The target was a bacterial protein containing a YCII-related domain. Its binding site lay mainly along a helical surface, bordered by strand and loop residues, where charged side chains surrounded a small hydrophobic patch.

Target sequence: MILYSAYFKTVNKALDEEIRQAHLDYIYKLMDDGVIVAKGPFTDHSGGLIIYKASDFEEASGYVMQDPVCLHGSRTVEIKEWKSSLEV

The starting design was a minibinder of 94 residues: SQRARIEAGKDELAREMGPVAERGLARLRALSDPAEIAALIKELKAEVRAEAERRGAKLLERLQSKGLRVSREEVMRAVRRLIWQFEDDAARFQ

Computed backbone of the complex, before any changes:
């Protein structure tokens, strides 16, 4: 199915730590709504990957850009439409 | 309301899982070796998942037996949230 990947890179570690719980609360809200289907930090601590369920790129971008890490600029993000073998 | 009763059940599940998760975090705080921490996190993740799934299954059964319209998927999302919360808390040790 079509999913959307958001590849996050941390560019301000102090700010990212400060807003970590706000970011997690936002993620859990989207999980509760069935929007986020997978997430996790990279093991090198450079950032993380989140996988979104959305009807199109604009909807996915809306979810991503409302994340506190994007609003406050602690991370940069690259969004890709992903033709996945997953069925979620 | 029906929705309020379902949400109250999910809140109870979260409260019941609090001590389970905290016992795991307390064990992590006692370690300093990265390899031991990583191994314990793997073990605790499995334990938290098993307990959350067990309690989630009981919650689903209880709510449905009361005639409340709740899906397995909604309850399993609540279970997965608790697992993710533990994993995010545990990640602080790595």
């Amino acid at each position: 199915m079509i999913l959307y990947s958001a590849y996050f890179k941390t560019v301000n570690k102090a700010l990212d730590e400060e807003i970590r719980q706000a970011h997690l609360d936002y993620i859990y809200k989207l999980m509760d709504d069935g929007v986020i289907v997978a997430k996790g930090p990279f093991t090198d601590h450079s950032g993380g990957l989140i996988i979104y369920k959305a009807s199109d790129f604009e909807e996915a971008s809306g979810y991503v850009m409302q994340d506190p890490v994007c609003l406050h600029g602690s991370r940069t993000v690259e969004i890709k439409e992903w033709k996945s073998s997953l069925e979620v | 309301s029906q929705r309020a009763r379902i949400e109250a059940g999910k809140d109870e599940l979260a409260r019941e899982m609090g001590p389970v998760a905290e016992r795991g975090l307390a064990r992590l705080r006692a370690l300093s070796d990265p390899a031991e921490i990583a191994a314990l996190i793997k073990e605790l993740k499995a334990e938290v998942r098993a307990e959350a799934e067990r309690r989630g299954a009981k919650l689903l059964e209880r709510l449905q037996s009361k005639g409340l319209r709740v899906s397995r998927e909604e309850v399993m999302r609540a279970v997965r949230r608790l697992i993710w919360q533990f994993e995010d808390d545990a990640a602080r040790f790595q």

The binder met the target through its third helix. Binder Arg80 lay against target Met31, Arg81 against Tyr28, Met31 and Asp32, Trp84 against Met31 and the stretch from Ile36 to Lys39, and Gln85 against Tyr28. Farther along, binder Asp88 and Arg92 formed salt bridges with target Lys39 and Glu17, respectively. All structures and outcomes described here were computed, and none was tested by experiment.

The first substitution, E87A, replaced a glutamate in the third helix that had no lasting contact with the target. It was computed to be highly favorable, and the variant became the parent, the design on which further substitutions were made. Ala87 had no lasting contact either, but the binder shifted. Its Trp84 left target Ile36 and Ala38 to lie against Tyr28 and Asp32, gaining a backbone hydrogen bond with Tyr28, while its Arg81 stopped packing against Asp32. Alanine may have stabilized the helix or removed a charge that hindered this seating.

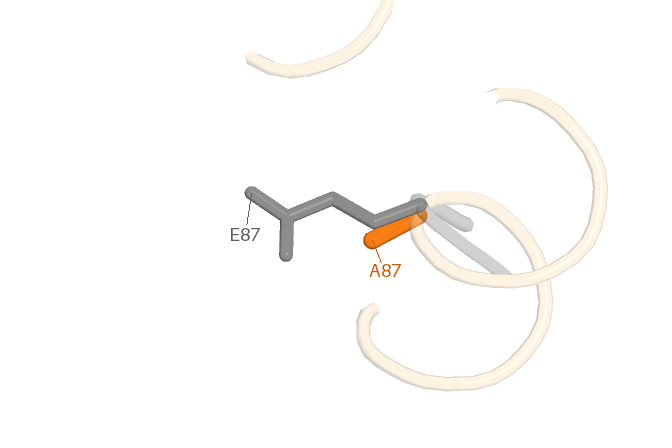
E87A, with the old side chain in gray and the new in orange; target residues, blue in close-ups, are too distant to appear here. Only one of the repeated predictions is pictured each time, with dashes for its possible hydrogen bonds; the discussion ignores those that don't recur across predictions.

Binder Asp88, changed in D88V, touched target Leu24 and Tyr28, hydrogen-bonded to Tyr28, made a backbone hydrogen bond with Arg20 and paired with Lys39. The variant was a far poorer predicted binder and could not be placed reliably on the target. Valine can form neither a salt bridge nor a side-chain hydrogen bond, which probably explained the loss.

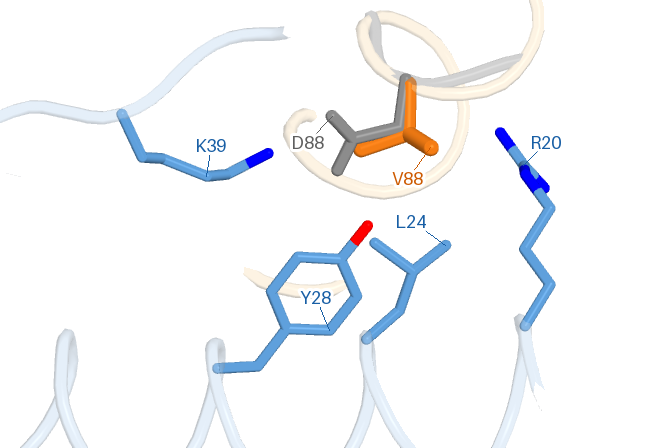
D88V laid onto the parent's pose, with target Arg20, Leu24, Tyr28 and Lys39.

R77G removed a third-helix side chain that rested against target Asp32. This substitution was computed to be favorable and was carried forward. Gly77 made no persistent contact, but binder Arg80 gained a salt bridge with Asp32. The two arginines may have been competing for the same carboxylate in this parent.

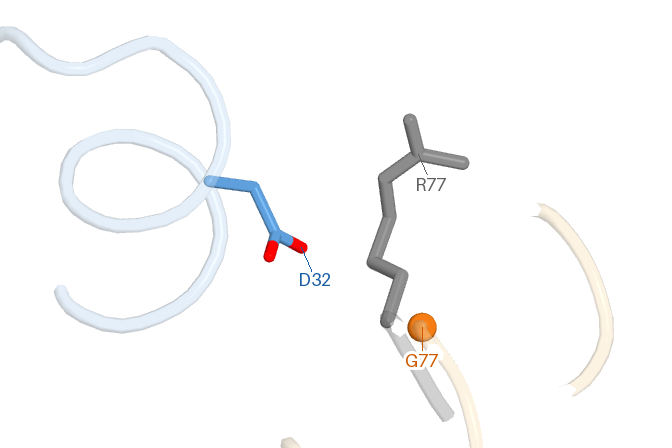
R77G beside target Asp32.

One helical turn along, R81P replaced the binder arginine that lay against target Tyr28 and formed a salt bridge with Asp32. Predicted binding was much poorer, and no dependable docking emerged. Besides removing those side-chain interactions, proline lacks an amide hydrogen and may have distorted the binding helix.

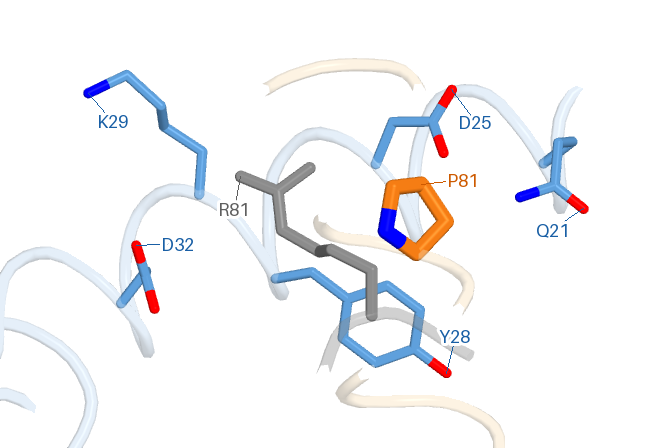
R81P with target Gln21, Asp25, Tyr28, Lys29 and Asp32.

D89E/R92K altered two residues near the end of that helix. Binder Asp89 paired with target Arg20, while binder Arg92 paired with Glu17 and lay against Arg20 despite their like charges. The combination was computed to be strongly unfavorable, leaving the binder's position uncertain. Both charges were conserved, so side-chain length or shape probably mattered, although this variant could not show at which position.

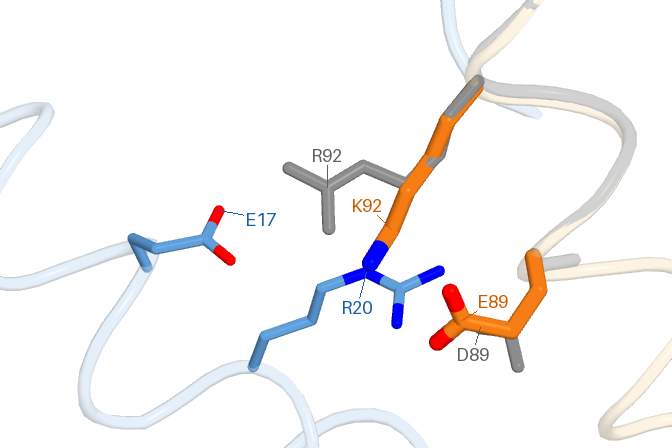
D89E/R92K laid onto the parent's pose, with target Glu17 and Arg20.

A46P/G77R put proline into the binder's second helix and restored arginine at position 77; neither outgoing residue had a stable target contact. The result was a better predicted binder and became the parent. Pro46 made no steady contact, and Arg77 only grazed target Asp32. Because this design differed from the earlier E87A parent only by A46P, the proline appeared responsible for the net gain over that design, though the contacts did not explain how.

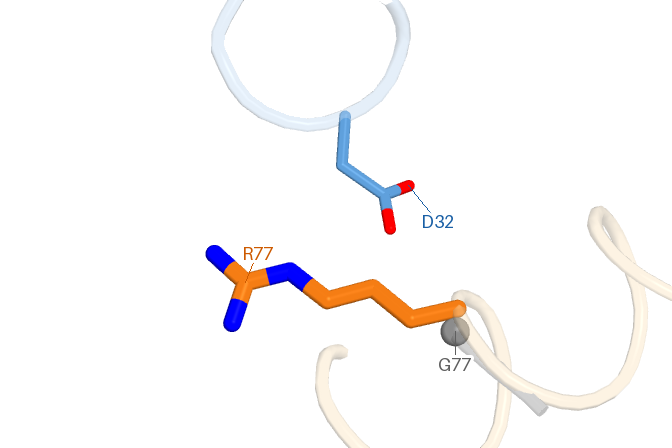
G77R beside target Asp32.

Q85E/R92F changed binder Gln85, which hydrogen-bonded to target Gln21 and met Tyr28 through packing and a backbone hydrogen bond, together with Arg92, the partner of target Glu17. This variant was a much poorer predicted binder, with no well-defined complex. Phenylalanine could not pair with Glu17, and glutamate lacked the hydrogen-bond donor of an amide; either change might have been responsible.

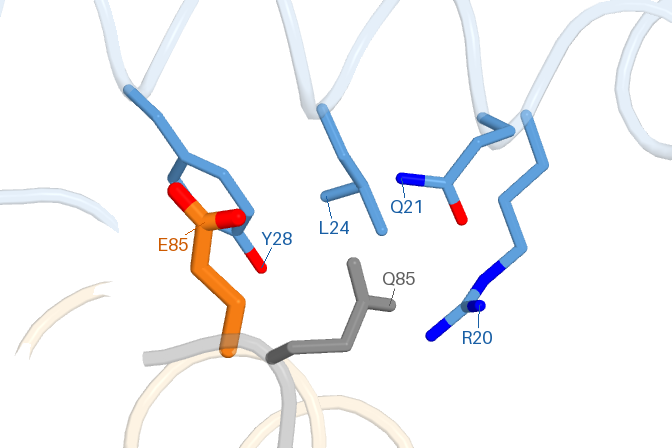
Q85E laid onto the parent's pose, with target Arg20, Gln21, Leu24 and Tyr28.

In D89W, tryptophan replaced the binder aspartate that paired with target Arg20. The substitution was computed to be very unfavorable, and the binder found no reliable placement. An indole ring can stack against arginine, but here it apparently could not stand in for a small, negatively charged partner.

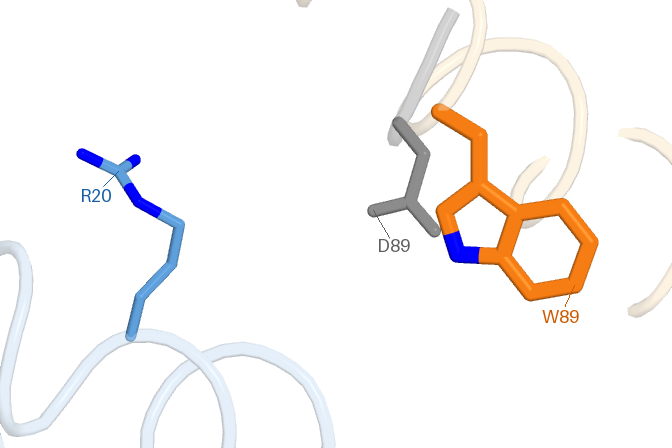
D89W beside target Arg20.

R81K/D88W exchanged binder Arg81, which contacted target Tyr28 and Asp32, and binder Asp88, which engaged Arg20, Leu24, Tyr28 and Lys39. A far poorer predicted binder resulted, with no trustworthy docked structure. Losing the carboxylate at position 88 was a plausible cause, as with D88V, but the added bulk or the lysine could also have contributed.

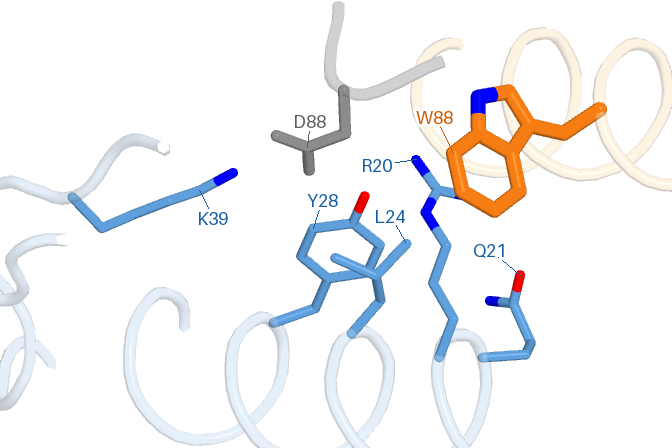
D88W laid onto the parent's pose, with target Arg20, Gln21, Leu24, Tyr28 and Lys39.

At the binder's C-terminus, Q94S shortened a loop residue that only brushed target Thr43 and His45. Predicted binding was essentially unchanged, and the parent was kept. Ser94 gained a backbone hydrogen bond with His45, but such a bond at a presumably mobile chain end may have been worth little.

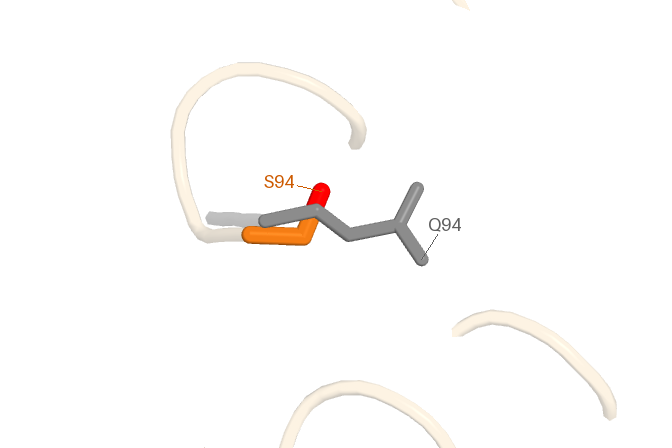
Q94S, with no target residue near enough to be drawn.

R80E/R92K altered the binder arginines that formed salt bridges at opposite ends of the site, Arg80 with target Asp32 and Arg92 with Glu17. Together the substitutions were computed to be highly unfavorable, and the binding arrangement became uncertain. Glu80 may have repelled Asp32, but its effect could not be separated from that of Lys92.

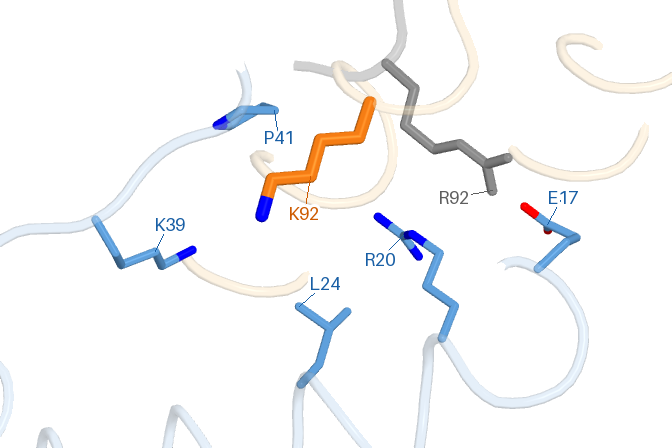
R92K laid onto the parent's pose, with target Glu17, Arg20, Leu24, Lys39 and Pro41.

D89E, now made alone, lengthened the binder's acidic partner for target Arg20 by one methylene group. The variant was a much poorer predicted binder. Glu89 held no steady contact, and the binder shifted: Arg80 lost its salt bridge with target Asp32, Arg81 settled against that aspartate, and Trp84 left Tyr28 for Ile36 and Val37. The pairing with Arg20 thus seemed to require the shorter reach of aspartate and to help seat the whole helix. This substitution could have accounted for the D89E/R92K result by itself.

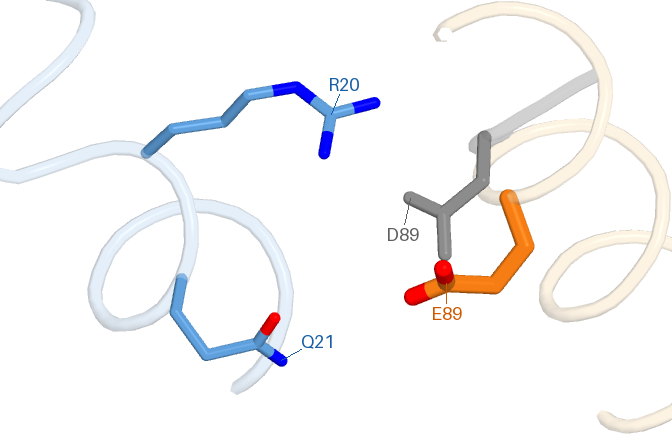
D89E with target Arg20 and Gln21.

R77H/Q85S replaced binder Arg77, in slight contact with target Asp32, and Gln85, which engaged target Gln21 and Tyr28. The pair was computed to be strongly unfavorable. His77 still only grazed Asp32, whereas Ser85 kept the backbone hydrogen bond with Tyr28 but lost both the packing against it and the bond to Gln21. The contacts suggested that serine was too short, although neither substitution was made alone.

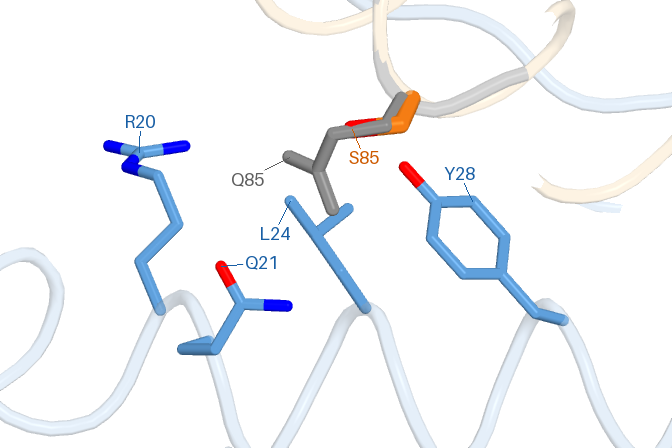
Q85S with target Arg20, Gln21, Leu24 and Tyr28.

Q85R put a longer, positively charged side chain in place of the same glutamine between target Gln21 and Tyr28. Predicted binding was far poorer, and the complex could not be modelled with confidence. Arginine may have been too large for this space or been repelled by nearby target Arg20.

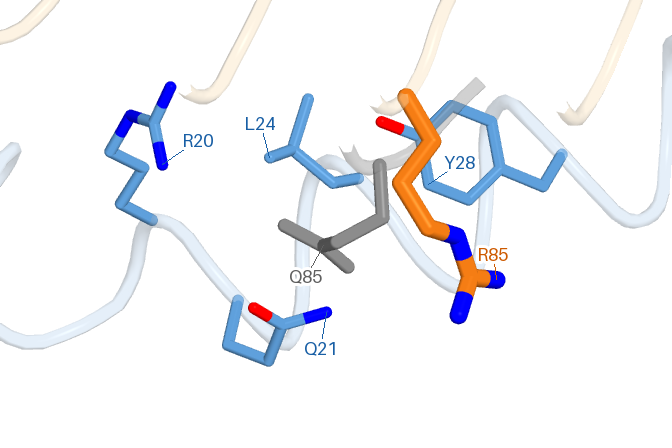
Q85R with target Arg20, Gln21, Leu24 and Tyr28.

R81E reversed the charge of the binder residue that lay on target Tyr28 and paired with Asp32. It was computed to be very unfavorable and gave no settled placement. Glutamate could not preserve the salt bridge and probably faced repulsion from target Asp25 and Asp32.

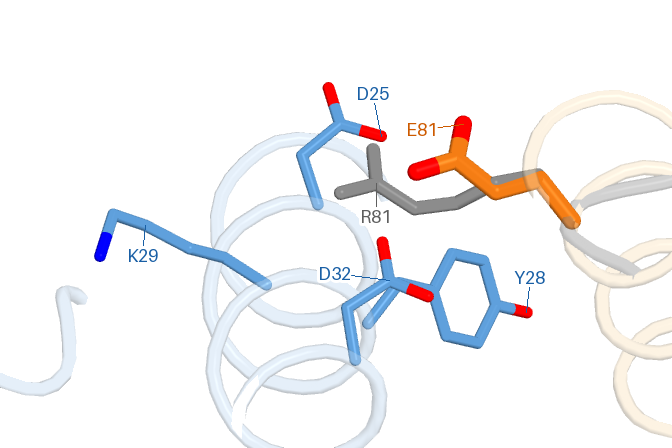
R81E laid onto the parent's pose, with target Asp25, Tyr28, Lys29 and Asp32.

R81V replaced that arginine, beside target Tyr28 and Asp32, with a small hydrophobic residue. This variant was a far poorer predicted binder, without a dependable position on the target. Since proline, glutamate and valine all fared badly, the likeliest common cause was loss of a long, positive side chain able to cover Tyr28 and reach Asp32.

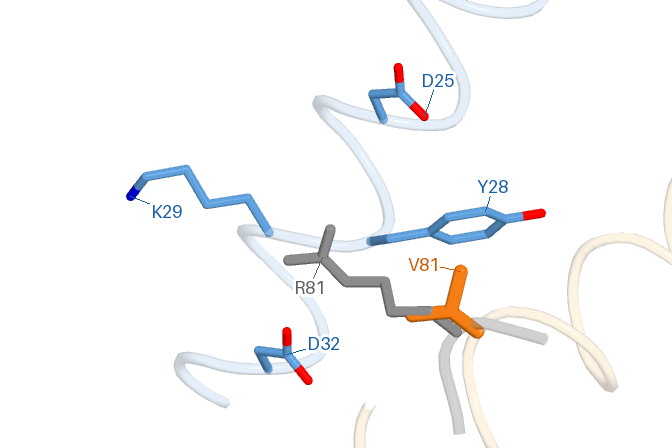
R81V laid onto the parent's pose, with target Asp25, Tyr28, Lys29 and Asp32.

The best design overall carried A46P/E87A, position 77 having returned to arginine. It was a far better predicted binder than the starting design and had a confidently modelled interface, although neither new residue made steady contact with the target.

Final sequence: SQRARIEAGKDELAREMGPVAERGLARLRALSDPAEIAALIKELKPEVRAEAERRGAKLLERLQSKGLRVSREEVMRAVRRLIWQFADDAARFQ

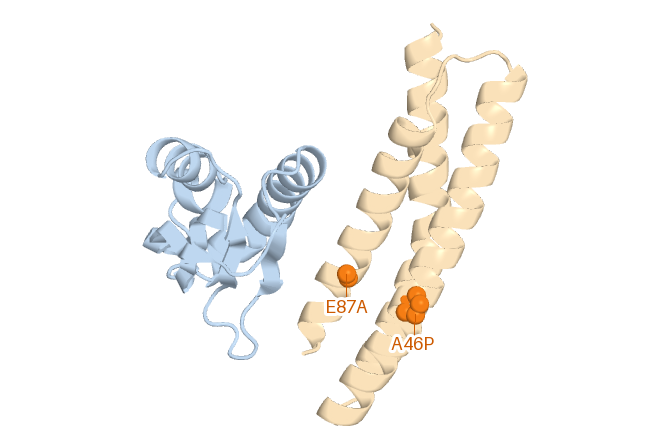
The final complex, with the target in pale blue, the binder in pale orange and the side chains changed by A46P/E87A as orange spheres.

The predictions favored a binder helix that gathered Arg81, Trp84, Gln85 and Asp88 around target Tyr28. Position 81 called for a long, positive side chain reaching target Asp32, and position 85 for a neutral amide bonding to Gln21. Positions 88 and 89 favored short acids paired with target Lys39 and Arg20, and even glutamate was a poor replacement at 89. Binder Trp84 supplied a broad aromatic surface against target Tyr28, Met31 and Asp32, while Arg80 and Arg92 added flanking salt bridges to Asp32 and Glu17. The need for these three was less certain, because Trp84 was never varied and neither arginine was changed alone.

The changes to avoid, according to the predictions, were removing or reversing the paired charges, resizing the central polar side chains, and replacing them with proline or hydrophobic residues. The computed gains came from outside this core, most clearly from alanine in place of glutamate at position 87.